# Designing a minibinder against a GH36 C-terminal domain protein

This binding site poses a mixed chemical problem. Loops present tryptophan, proline and leucine side chains, which call for broad nonpolar packing, while a short helical stretch nearby carries histidine and aspartate, which call for polar or charged partners. Exposed loop backbone adds hydrogen-bonding groups that need to be met. A small helical binder has to answer all of this largely from one face.

The target is a glycosyl hydrolase family 36 C-terminal domain-containing protein from an Actinomycetota bacterium; the chain shown may be one domain of it. The binder is a 63-residue minibinder.

Target sequence: MWVPNEMLGMHVGAKKSHTTGRSQSIELRALTAFFGWMGVECDPQKLDDHDRGVLRDAIALHKRHRSLLHSGDTVRFDLDDDSALAHGVYATDRTEAILAYVQLQTSPWLVVPRWRIPGLLPDRTYTVTPLPLGTSGGIGHTRPEWMSSPVTCTGRELAVVGLQPPSMWPESGMLVHIRS

Starting binder sequence: MKLEKKLEEDLRRIIYYGERATNLIKYAKKYPEDAKEAIKAAEEAFKELEKTIKKFKKNLKKA

Backbone model:
């Protein structure tokens, strides 16, 4: 059964939880909530200036893409790197997508495997760009070219070749915008 | 950047480089054709781990 993103009811959680004892960055929490209805569980006045800015920008980004996030098809990906996961939303006409790639644990691979993105229009040309939510990109020299300069590729290239993810810290992620 | 965030970042790097080095030794066993490259990358990860531990200790003294 397929469930629209608006029905997931996601929201940004508190910085620290008694039950887990675990602390996640505001960037990861906002990225996790991005594909649901974005609610805020924390008092913005208790956040430092950096975290408040991240949350404000994430809310603005969500508002800009609300139509796609509400009406699009939820997608998930089979990754060769089982320490990561990827998911997101395709526009119903496949002219646009917003996708998340989340590094849950430190990758076991020498080089992070390419992320294949099937289901777009094979002969259509797309522009691939990072969105400004999530962590700041790859560790060391692992930032791929597409994250620094806009690249174009066909839906076939995305499906067959895929995108090179950067090496990322555990419990971090990135958003990718694919638009024709 | 505030000192607490610097300490937290250094700790995250320590954890990452330790895990990466360990993972690459396992990788070298699983994929012998890449073993030289994987062991070289593991050595680089240990070097970064040592560098980050030094930074962490320096910043910890400021706390």
């Amino acid at each position: 059964m397929w469930v629209p993103n608006e029905m997931l009811g996601m929201h940004v959680g508190a910085k620290k939880s008694h039950t887990t004892g675990r602390s996640q960055s505001i960037e990861l929490r906002a990225l996790t909530a991005f594909f649901g209805w974005m609610g805020v569980e924390c008092d913005p006045q208790k956040l430092d200036d950096h975290d408040r800015g991240v949350l404000r920008d994430a809310i603005a980004l969500h508002k800009r893409h609300r139509s796609l996030l509400h009406s699009g098809d939820t997608v998930r990906f089979d990754l060769d790197d089982d320490s990561a996961l990827a998911h997101g939303v395709y526009a119903t006409d496949r002219t646009e997508a917003i996708l998340a790639y989340v590094q849950l644990q430190t990758s076991p691979w020498l080089v992070v495997p390419r992320w294949r993105i099937p289901g777009l229009l094979p002969d259509r040309t797309y522009t691939v760009t990072p969105l400004p939510l999530g962590t700041s990109g790859g560790i060391g020299h692992t930032r791929p070219e597409w994250m620094s300069s806009p690249v174009t590729c066909t839906g076939r290239e995305l499906a067959v070749v895929g995108l090179q993810p950067p090496s990322m810290w555990p419990e971090s992620g990135m958003l990718v915008h694919i638009r024709s | 950047m505030k000192l607490e965030k610097k300490l937290e970042e250094d700790l995250r790097r320590i954890i990452y480089y330790g895990e990466r080095a360990t993972n690459l030794i396992k990788y070298a066993k699983k994929y012998p054709e890449d073993a030289k490259e994987a062991i070289k990358a593991a050595e680089e990860a240990f070097k970064e781990l040592e560098k980050t531990i030094k930074k962490f200790k320096k910043n910890l003294k400021k706390a």

Every structure, gain, loss and tie described here is a computed estimate, not a measurement.

In the starting model, helix 1 of the binder does most of the work. Lys5 pairs with target Asp48 and Asp51 and hydrogen-bonds to His50. Arg12, Arg13 and Tyr16 pack against target Trp169, with Tyr16 also reaching Thr106, Ile139 and Pro170. Further along, Glu19 meets Thr106, Arg20 and Asn23 hydrogen-bond to loop backbone, and Leu24 and Tyr27 cover Leu110. This design is the first baseline.

## 1. Lysine 5 to phenylalanine, arginine 12 to serine, leucine 24 to glutamine

All three mutations are on helix 1. Lys5 holds the salt bridges to target Asp48 and Asp51, Arg12 packs on Trp169, and Leu24 packs on Leu110. The combination is computed to be strongly unfavorable, and the baseline stays. The model gives no trustworthy placement for the variant, so its new contacts cannot be read. One likely factor is that phenylalanine has no charge to offer the two aspartates, though the three changes are not separated.

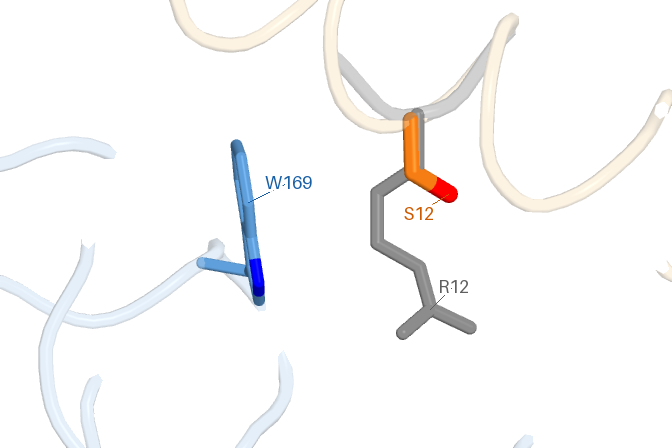
Arginine 12 to serine, laid onto the earlier pose near target Trp169; old side chain gray, new one orange, target residues blue. Only one of the repeated predictions is pictured each time, with dashes for its possible hydrogen bonds; the text follows the consensus of the predictions, so the two can differ.

## 2. Arginine 12 to methionine, glutamate 19 to aspartate

Arg12 packs on target Trp169; Glu19, one of the residues facing Thr106, both hydrogen-bonds to it and packs against it. The double mutant is superior by the score, and both mutations enter the baseline. Met12 now packs on Arg22 and Pro170 as well as Trp169, while Asp19 keeps its packing on Thr106 but not the hydrogen bond. A flexible, uncharged side chain probably suits the nonpolar surface of Trp169 and Pro170, although the pair was scored together.

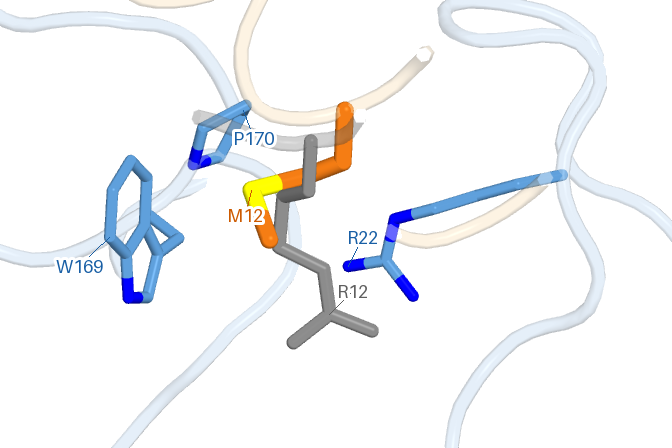
Arginine 12 to methionine, with target Arg22, Trp169 and Pro170.

## 3. Glutamate 8 to lysine, arginine 13 to aspartate, asparagine 23 to tyrosine

Glu8 makes only marginal contact with target Ser23. Arg13 packs on Trp169, and Asn23 hydrogen-bonds to the backbone of Ser107 while packing on Pro108. Predicted binding is greatly reduced, and the baseline is kept. No reliable pose emerges. Tyrosine is much bulkier than asparagine and lacks its amide, which may cost the backbone hydrogen bond, but the other two mutations could share the blame.

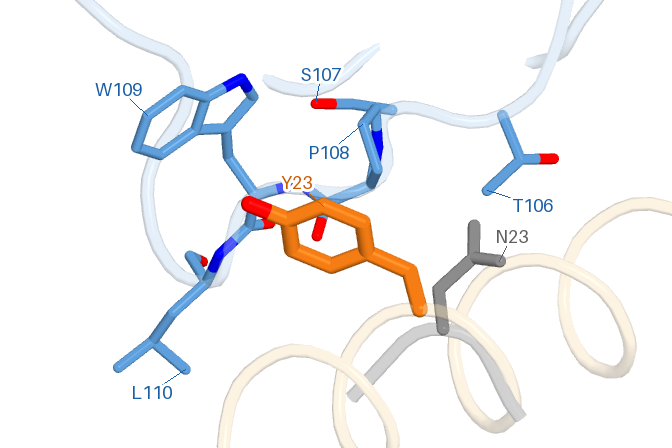
Asparagine 23 to tyrosine, laid onto the earlier pose, with target Thr106, Ser107, Pro108, Trp109 and Leu110.

## 4. Lysine 5 to glutamine, glutamate 8 to tryptophan, arginine 20 to isoleucine

In the current baseline Lys5 forms a salt bridge with target Asp48, Glu8 grazes Ser23, and Arg20 hydrogen-bonds to the backbone of Leu110. By the score the triple mutant is far inferior, so none of it is carried forward. The binder's placement is too uncertain to yield contacts. Glutamine is polar but uncharged, so the loss of the salt bridge is a plausible contributor, as is the loss of Arg20's hydrogen bond.

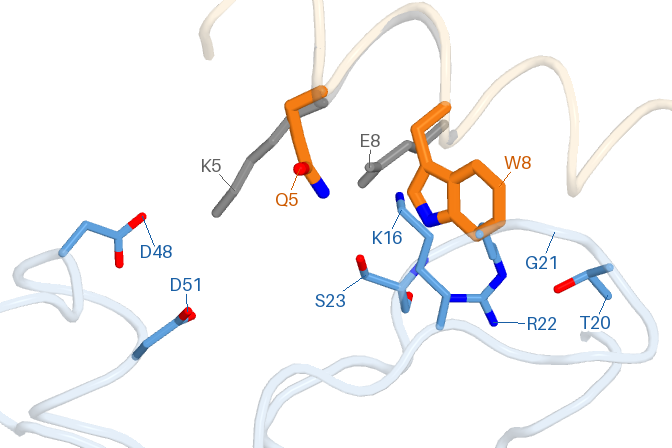
Lysine 5 to glutamine and glutamate 8 to tryptophan, laid onto the earlier pose, with target Lys16, Thr20, Gly21, Arg22, Ser23, Asp48 and Asp51.

## 5. Tyrosine 16 to aspartate, aspartate 19 to proline

Tyr16 sits in the middle of the helix 1 face and packs on target Thr106, Ile139, Trp169 and Pro170. Asp19, a turn further along, packs on Thr106. Together these mutations are computed to be highly unfavorable; the baseline does not change. The prediction offers no dependable interface to inspect. A small charged side chain is a poor substitute for an aromatic ring in a largely nonpolar setting, and proline tends to disturb a helix, so either change could be responsible.

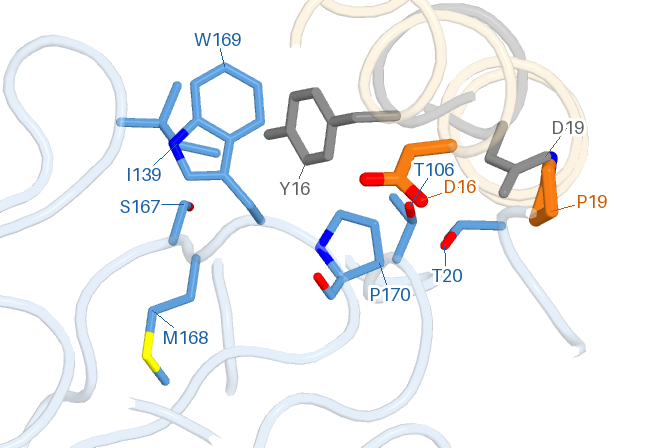
Tyrosine 16 to aspartate and aspartate 19 to proline, laid onto the earlier pose, with target Thr20, Thr106, Ile139, Ser167, Met168, Trp169 and Pro170.

## 6. Glutamate 8 to glutamine, tyrosine 27 to phenylalanine

Glu8 is at the margin, near target Ser23. Tyr27, toward the end of helix 1, packs on Trp109 and Leu110. Predicted binding is sharply reduced, and both original residues remain in the baseline. The model loses confidence in how the partners meet. The earlier contacts do not explain so large a drop: phenylalanine keeps the aromatic ring, and Glu8 was hardly engaged.

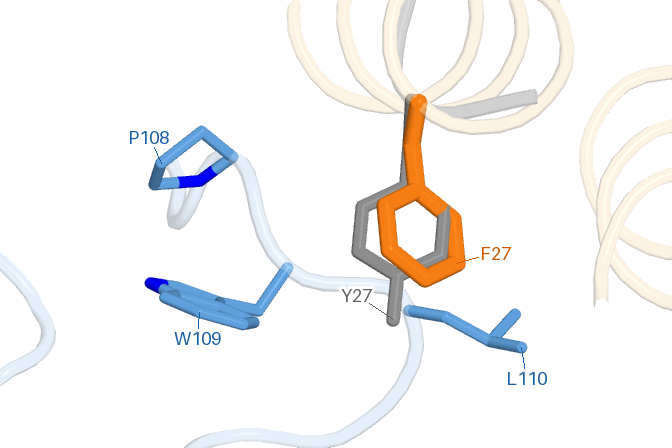
Tyrosine 27 to phenylalanine, laid onto the earlier pose, with target Pro108, Trp109 and Leu110.

## 7. Leucine 24 to valine, tyrosine 27 to methionine

These neighbors on helix 1 share a patch: Leu24 packs on target Leu110, and Tyr27 packs on both Leu110 and Trp109. The pair is far inferior by the score, leaving the baseline as it was. No credible docked arrangement is found. Both replacements are nonpolar, but valine is smaller than leucine and methionine has no ring, so the patch may be less well filled.

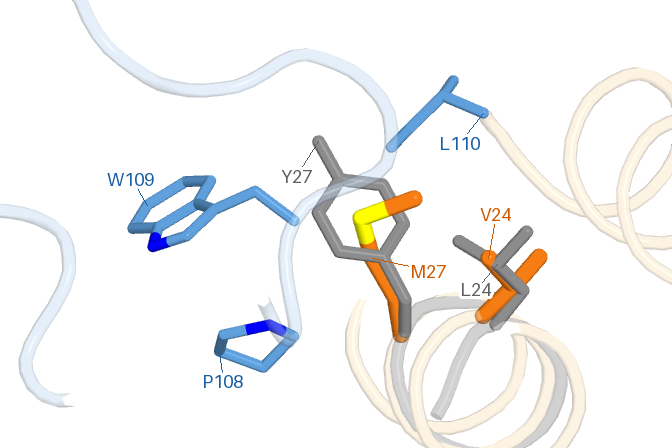
Leucine 24 to valine and tyrosine 27 to methionine, laid onto the earlier pose, with target Pro108, Trp109 and Leu110.

## 8. Glutamate 8 to glutamine, tyrosine 16 to isoleucine

Glu8 again contributes only a slight touch to target Ser23, whereas Tyr16 packs on Thr106, Ile139, Trp169 and Pro170. The result is computed to be very unfavorable, and the baseline keeps Glu8 and Tyr16. The complex cannot be placed with confidence. Isoleucine is nonpolar but smaller than tyrosine and not aromatic, so it probably covers less of this surface; the change at position 8 remains a confounder.

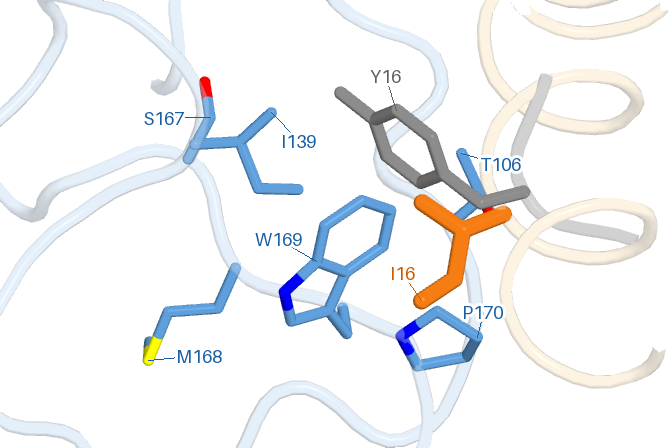
Tyrosine 16 to isoleucine, laid onto the earlier pose, with target Thr106, Ile139, Ser167, Met168, Trp169 and Pro170.

## 9. Isoleucine 15 to leucine, alanine 38 to proline

Both residues are peripheral. Ile15 on helix 1 just reaches target Thr106, and Ala38 on helix 2 just reaches Leu110. Even so, predicted binding falls steeply, and neither mutation is adopted. There is no reliable interface to compare. Such faint contacts cannot account for the loss; proline within helix 2 may instead disturb the binder's own fold.

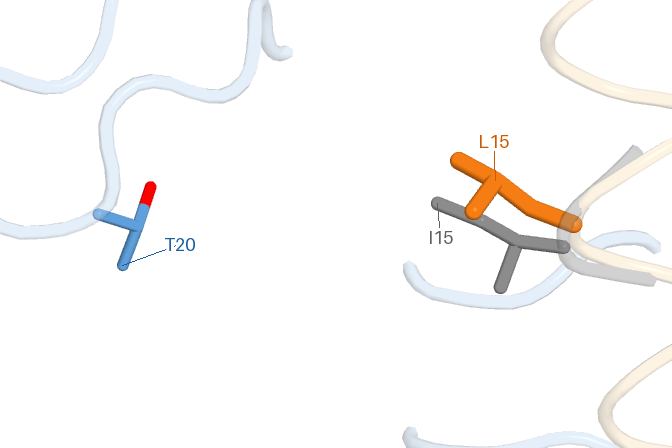
Isoleucine 15 to leucine, with target Thr20.

## 10. Lysine 5 to arginine, arginine 13 to lysine, aspartate 19 to alanine

Lys5 forms a salt bridge with target Asp48, Arg13 packs on Trp169, and Asp19 packs on Thr106. Predicted binding is improved, and all three mutations join the baseline. Arg5 pairs with both Asp48 and Asp51 and packs on His50; Lys13 and Ala19 retain the packing of their predecessors. Tyr31, in the loop after helix 1, loses its packing on Trp109. The extended, positively charged arginine likely suits the acidic pair, but its share of the gain is not isolated.

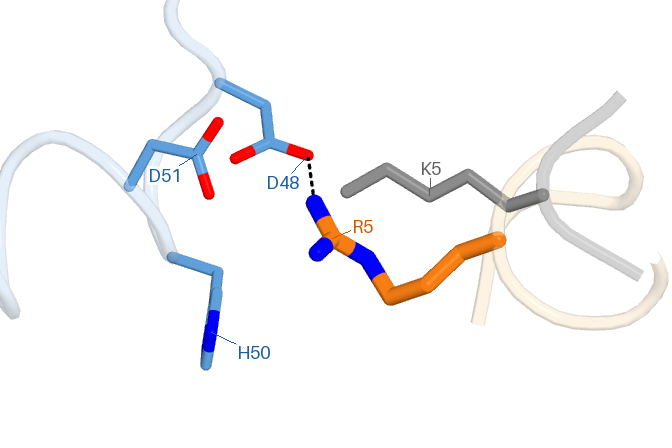
Lysine 5 to arginine, with target Asp48, His50 and Asp51.

## 11. Isoleucine 15 to lysine, alanine 19 to glutamate, tyrosine 27 to arginine

Ile15 lightly touches target Arg22, Thr106 and Pro170; Ala19 packs on Thr106; Tyr27 packs on Trp109 and Leu110. The triple mutant is far inferior by the score, and the baseline stands. Here the altered contacts can be seen. Glu19 gains a hydrogen bond to Thr106 and still packs there, but Lys15 only skims Pro170 and Glu171, and Arg27 only skims Pro108, Trp109 and Leu110. Met12 also loses Arg22, and Asn23 its hydrogen bond to the Thr106 backbone. Replacing an aromatic ring with a charged chain at position 27 plausibly weakens the packing there.

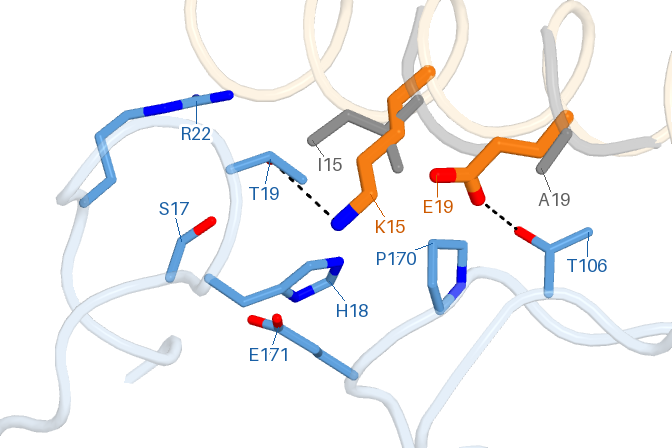
Isoleucine 15 to lysine and alanine 19 to glutamate, with target Ser17, His18, Thr19, Arg22, Thr106, Pro170 and Glu171.

## 12. Tyrosine 16 to lysine, arginine 20 to lysine, tyrosine 27 to arginine

Tyr16 packs on target Thr106, Ile139, Trp169 and Pro170, and Tyr27 on Trp109 and Leu110. Between them, Arg20 now has only light contact with Thr106, Trp109 and Leu110. This set is computed to be severely unfavorable, so the baseline is retained. The model proposes no pose worth interpreting. Two aromatic rings give way to charged chains, which probably pack less well on nonpolar surface.

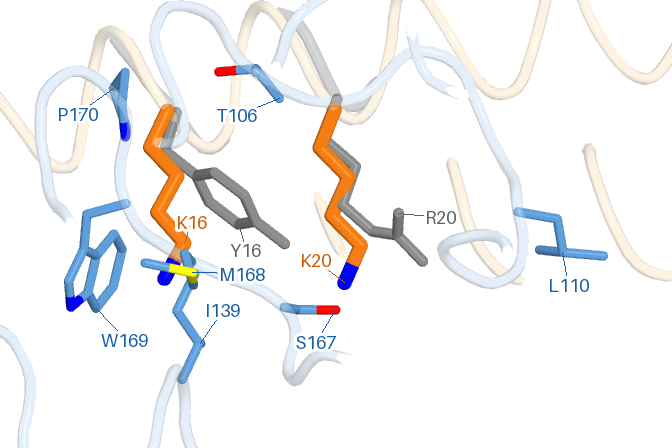
Tyrosine 16 to lysine and arginine 20 to lysine, laid onto the earlier pose, with target Thr106, Leu110, Ile139, Ser167, Met168, Trp169 and Pro170.

## 13. Arginine 20 to histidine, tyrosine 31 to methionine

Arg20 lightly contacts target Thr106, Trp109 and Leu110, and Tyr31 does little more than brush Trp109. Predicted binding is much reduced; both mutations are dropped. The variant's placement is unreliable. With such weak contacts beforehand, the interface gives no clear reason for the size of the loss.

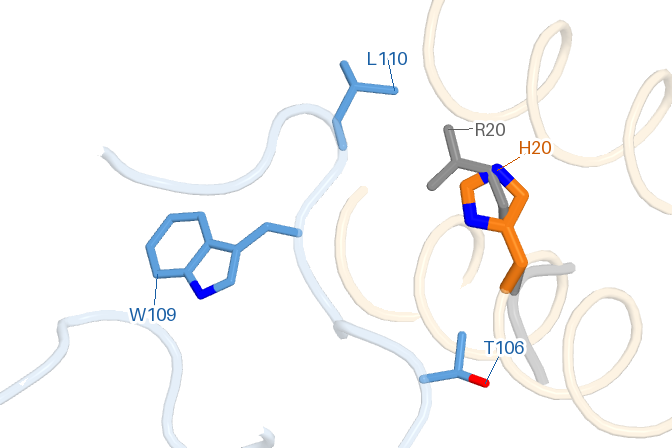
Arginine 20 to histidine, laid onto the earlier pose, with target Thr106, Trp109 and Leu110.

## 14. Lysine 2 to isoleucine, asparagine 23 to histidine, glutamate 37 to glutamine

Lys2, near the start of the chain, slightly touches target Asp48, and Glu37 on helix 2 slightly touches Leu110. Asn23 is more engaged, hydrogen-bonding to the backbone of Thr106 and Ser107 and packing on Pro108. The combination is far inferior by the score and leaves the baseline untouched. No firm contacts can be assigned. Histidine is polar too, but its ring differs in size and shape from asparagine's amide and may not reproduce those hydrogen bonds.

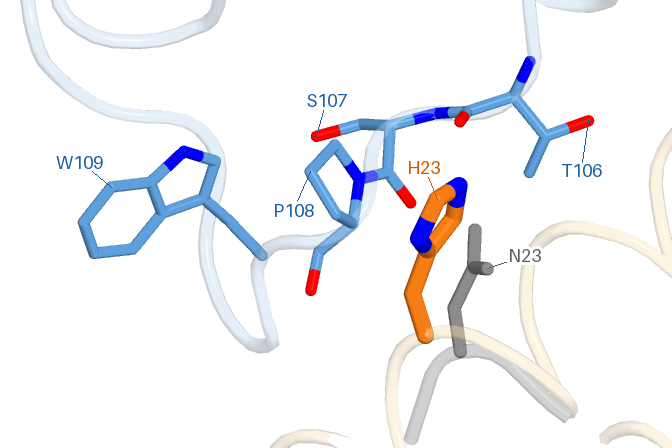
Asparagine 23 to histidine, laid onto the earlier pose, with target Thr106, Ser107, Pro108 and Trp109.

## 15. Lysine 2 to arginine, alanine 38 to aspartate

Lys2 and Ala38 are both marginal, touching target Asp48 and Leu110 respectively. The pair is computed to be heavily unfavorable, and the baseline is unchanged. Once more the complex has no trusted pose. Arginine preserves the positive charge at position 2; aspartate puts a charge beside nonpolar Leu110, which may hurt, but the slight contacts do not explain a loss this large.

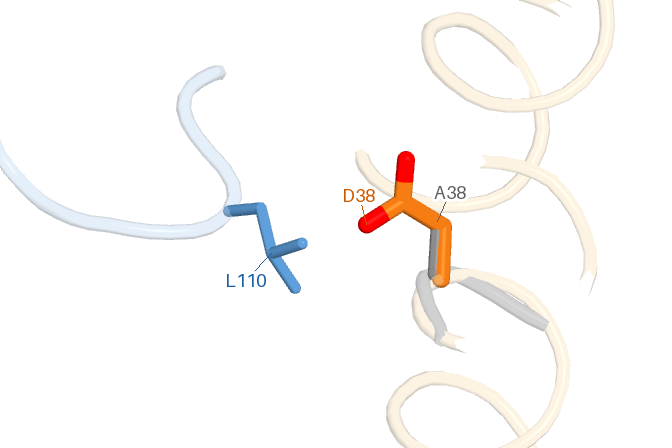
Alanine 38 to aspartate, laid onto the earlier pose, with target Leu110.

## The best design

The baseline from step 10 is the overall best, and it is far superior to the starting design by the score. Relative to the start it carries arginine 5, methionine 12, lysine 13 and alanine 19. Its interface is predicted with confidence, though whether it truly binds is unknown.

Final binder sequence: MKLERKLEEDLMKIIYYGARATNLIKYAKKYPEDAKEAIKAAEEAFKELEKTIKKFKKNLKKA

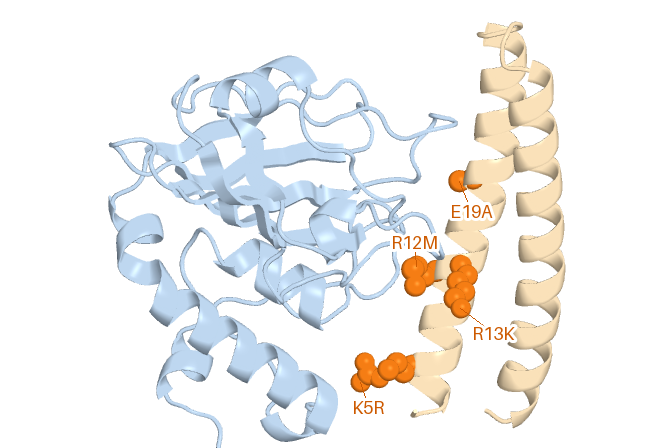
The whole final complex, with the target pale blue, the binder pale orange, and the side chains that differ from the start shown as orange spheres.

## What this target wants from a binder

The predictions favor a helix that places a positive charge at position 5, opposite target Asp48 and Asp51. Arginine appears in the best design, while the sets containing phenylalanine or glutamine there fare badly. At position 12, methionine suits the surface formed by Arg22, Trp169 and Pro170, and serine appears only in a losing set. Position 13 tolerates arginine or lysine against Trp169; aspartate appears only in a failed combination.

Aromatic side chains are the safest choice at positions 16 and 27. Tyr16 covers Thr106, Ile139, Trp169 and Pro170, and Tyr27 covers Trp109 and Leu110; every set that replaces either one loses heavily, even the one with phenylalanine at 27. Tyr17 also packs on Trp169 but was never varied. Asparagine at 23 and leucine at 24 are likewise best kept, the former for its hydrogen bonds to the Thr106 and Ser107 backbone, the latter for packing on Leu110.

Position 19 is more permissive: aspartate and alanine both occur in improved designs, so a hydrogen bond to Thr106 does not appear essential. Proline there is best avoided, with the caveat that it was tried only alongside the loss of Tyr16. Changes at the marginal positions 2, 8, 15, 20, 31, 37 and 38 always fall in losing sets, yet none was tested alone. The cautious course is to leave them as they are and to vary them singly before drawing conclusions.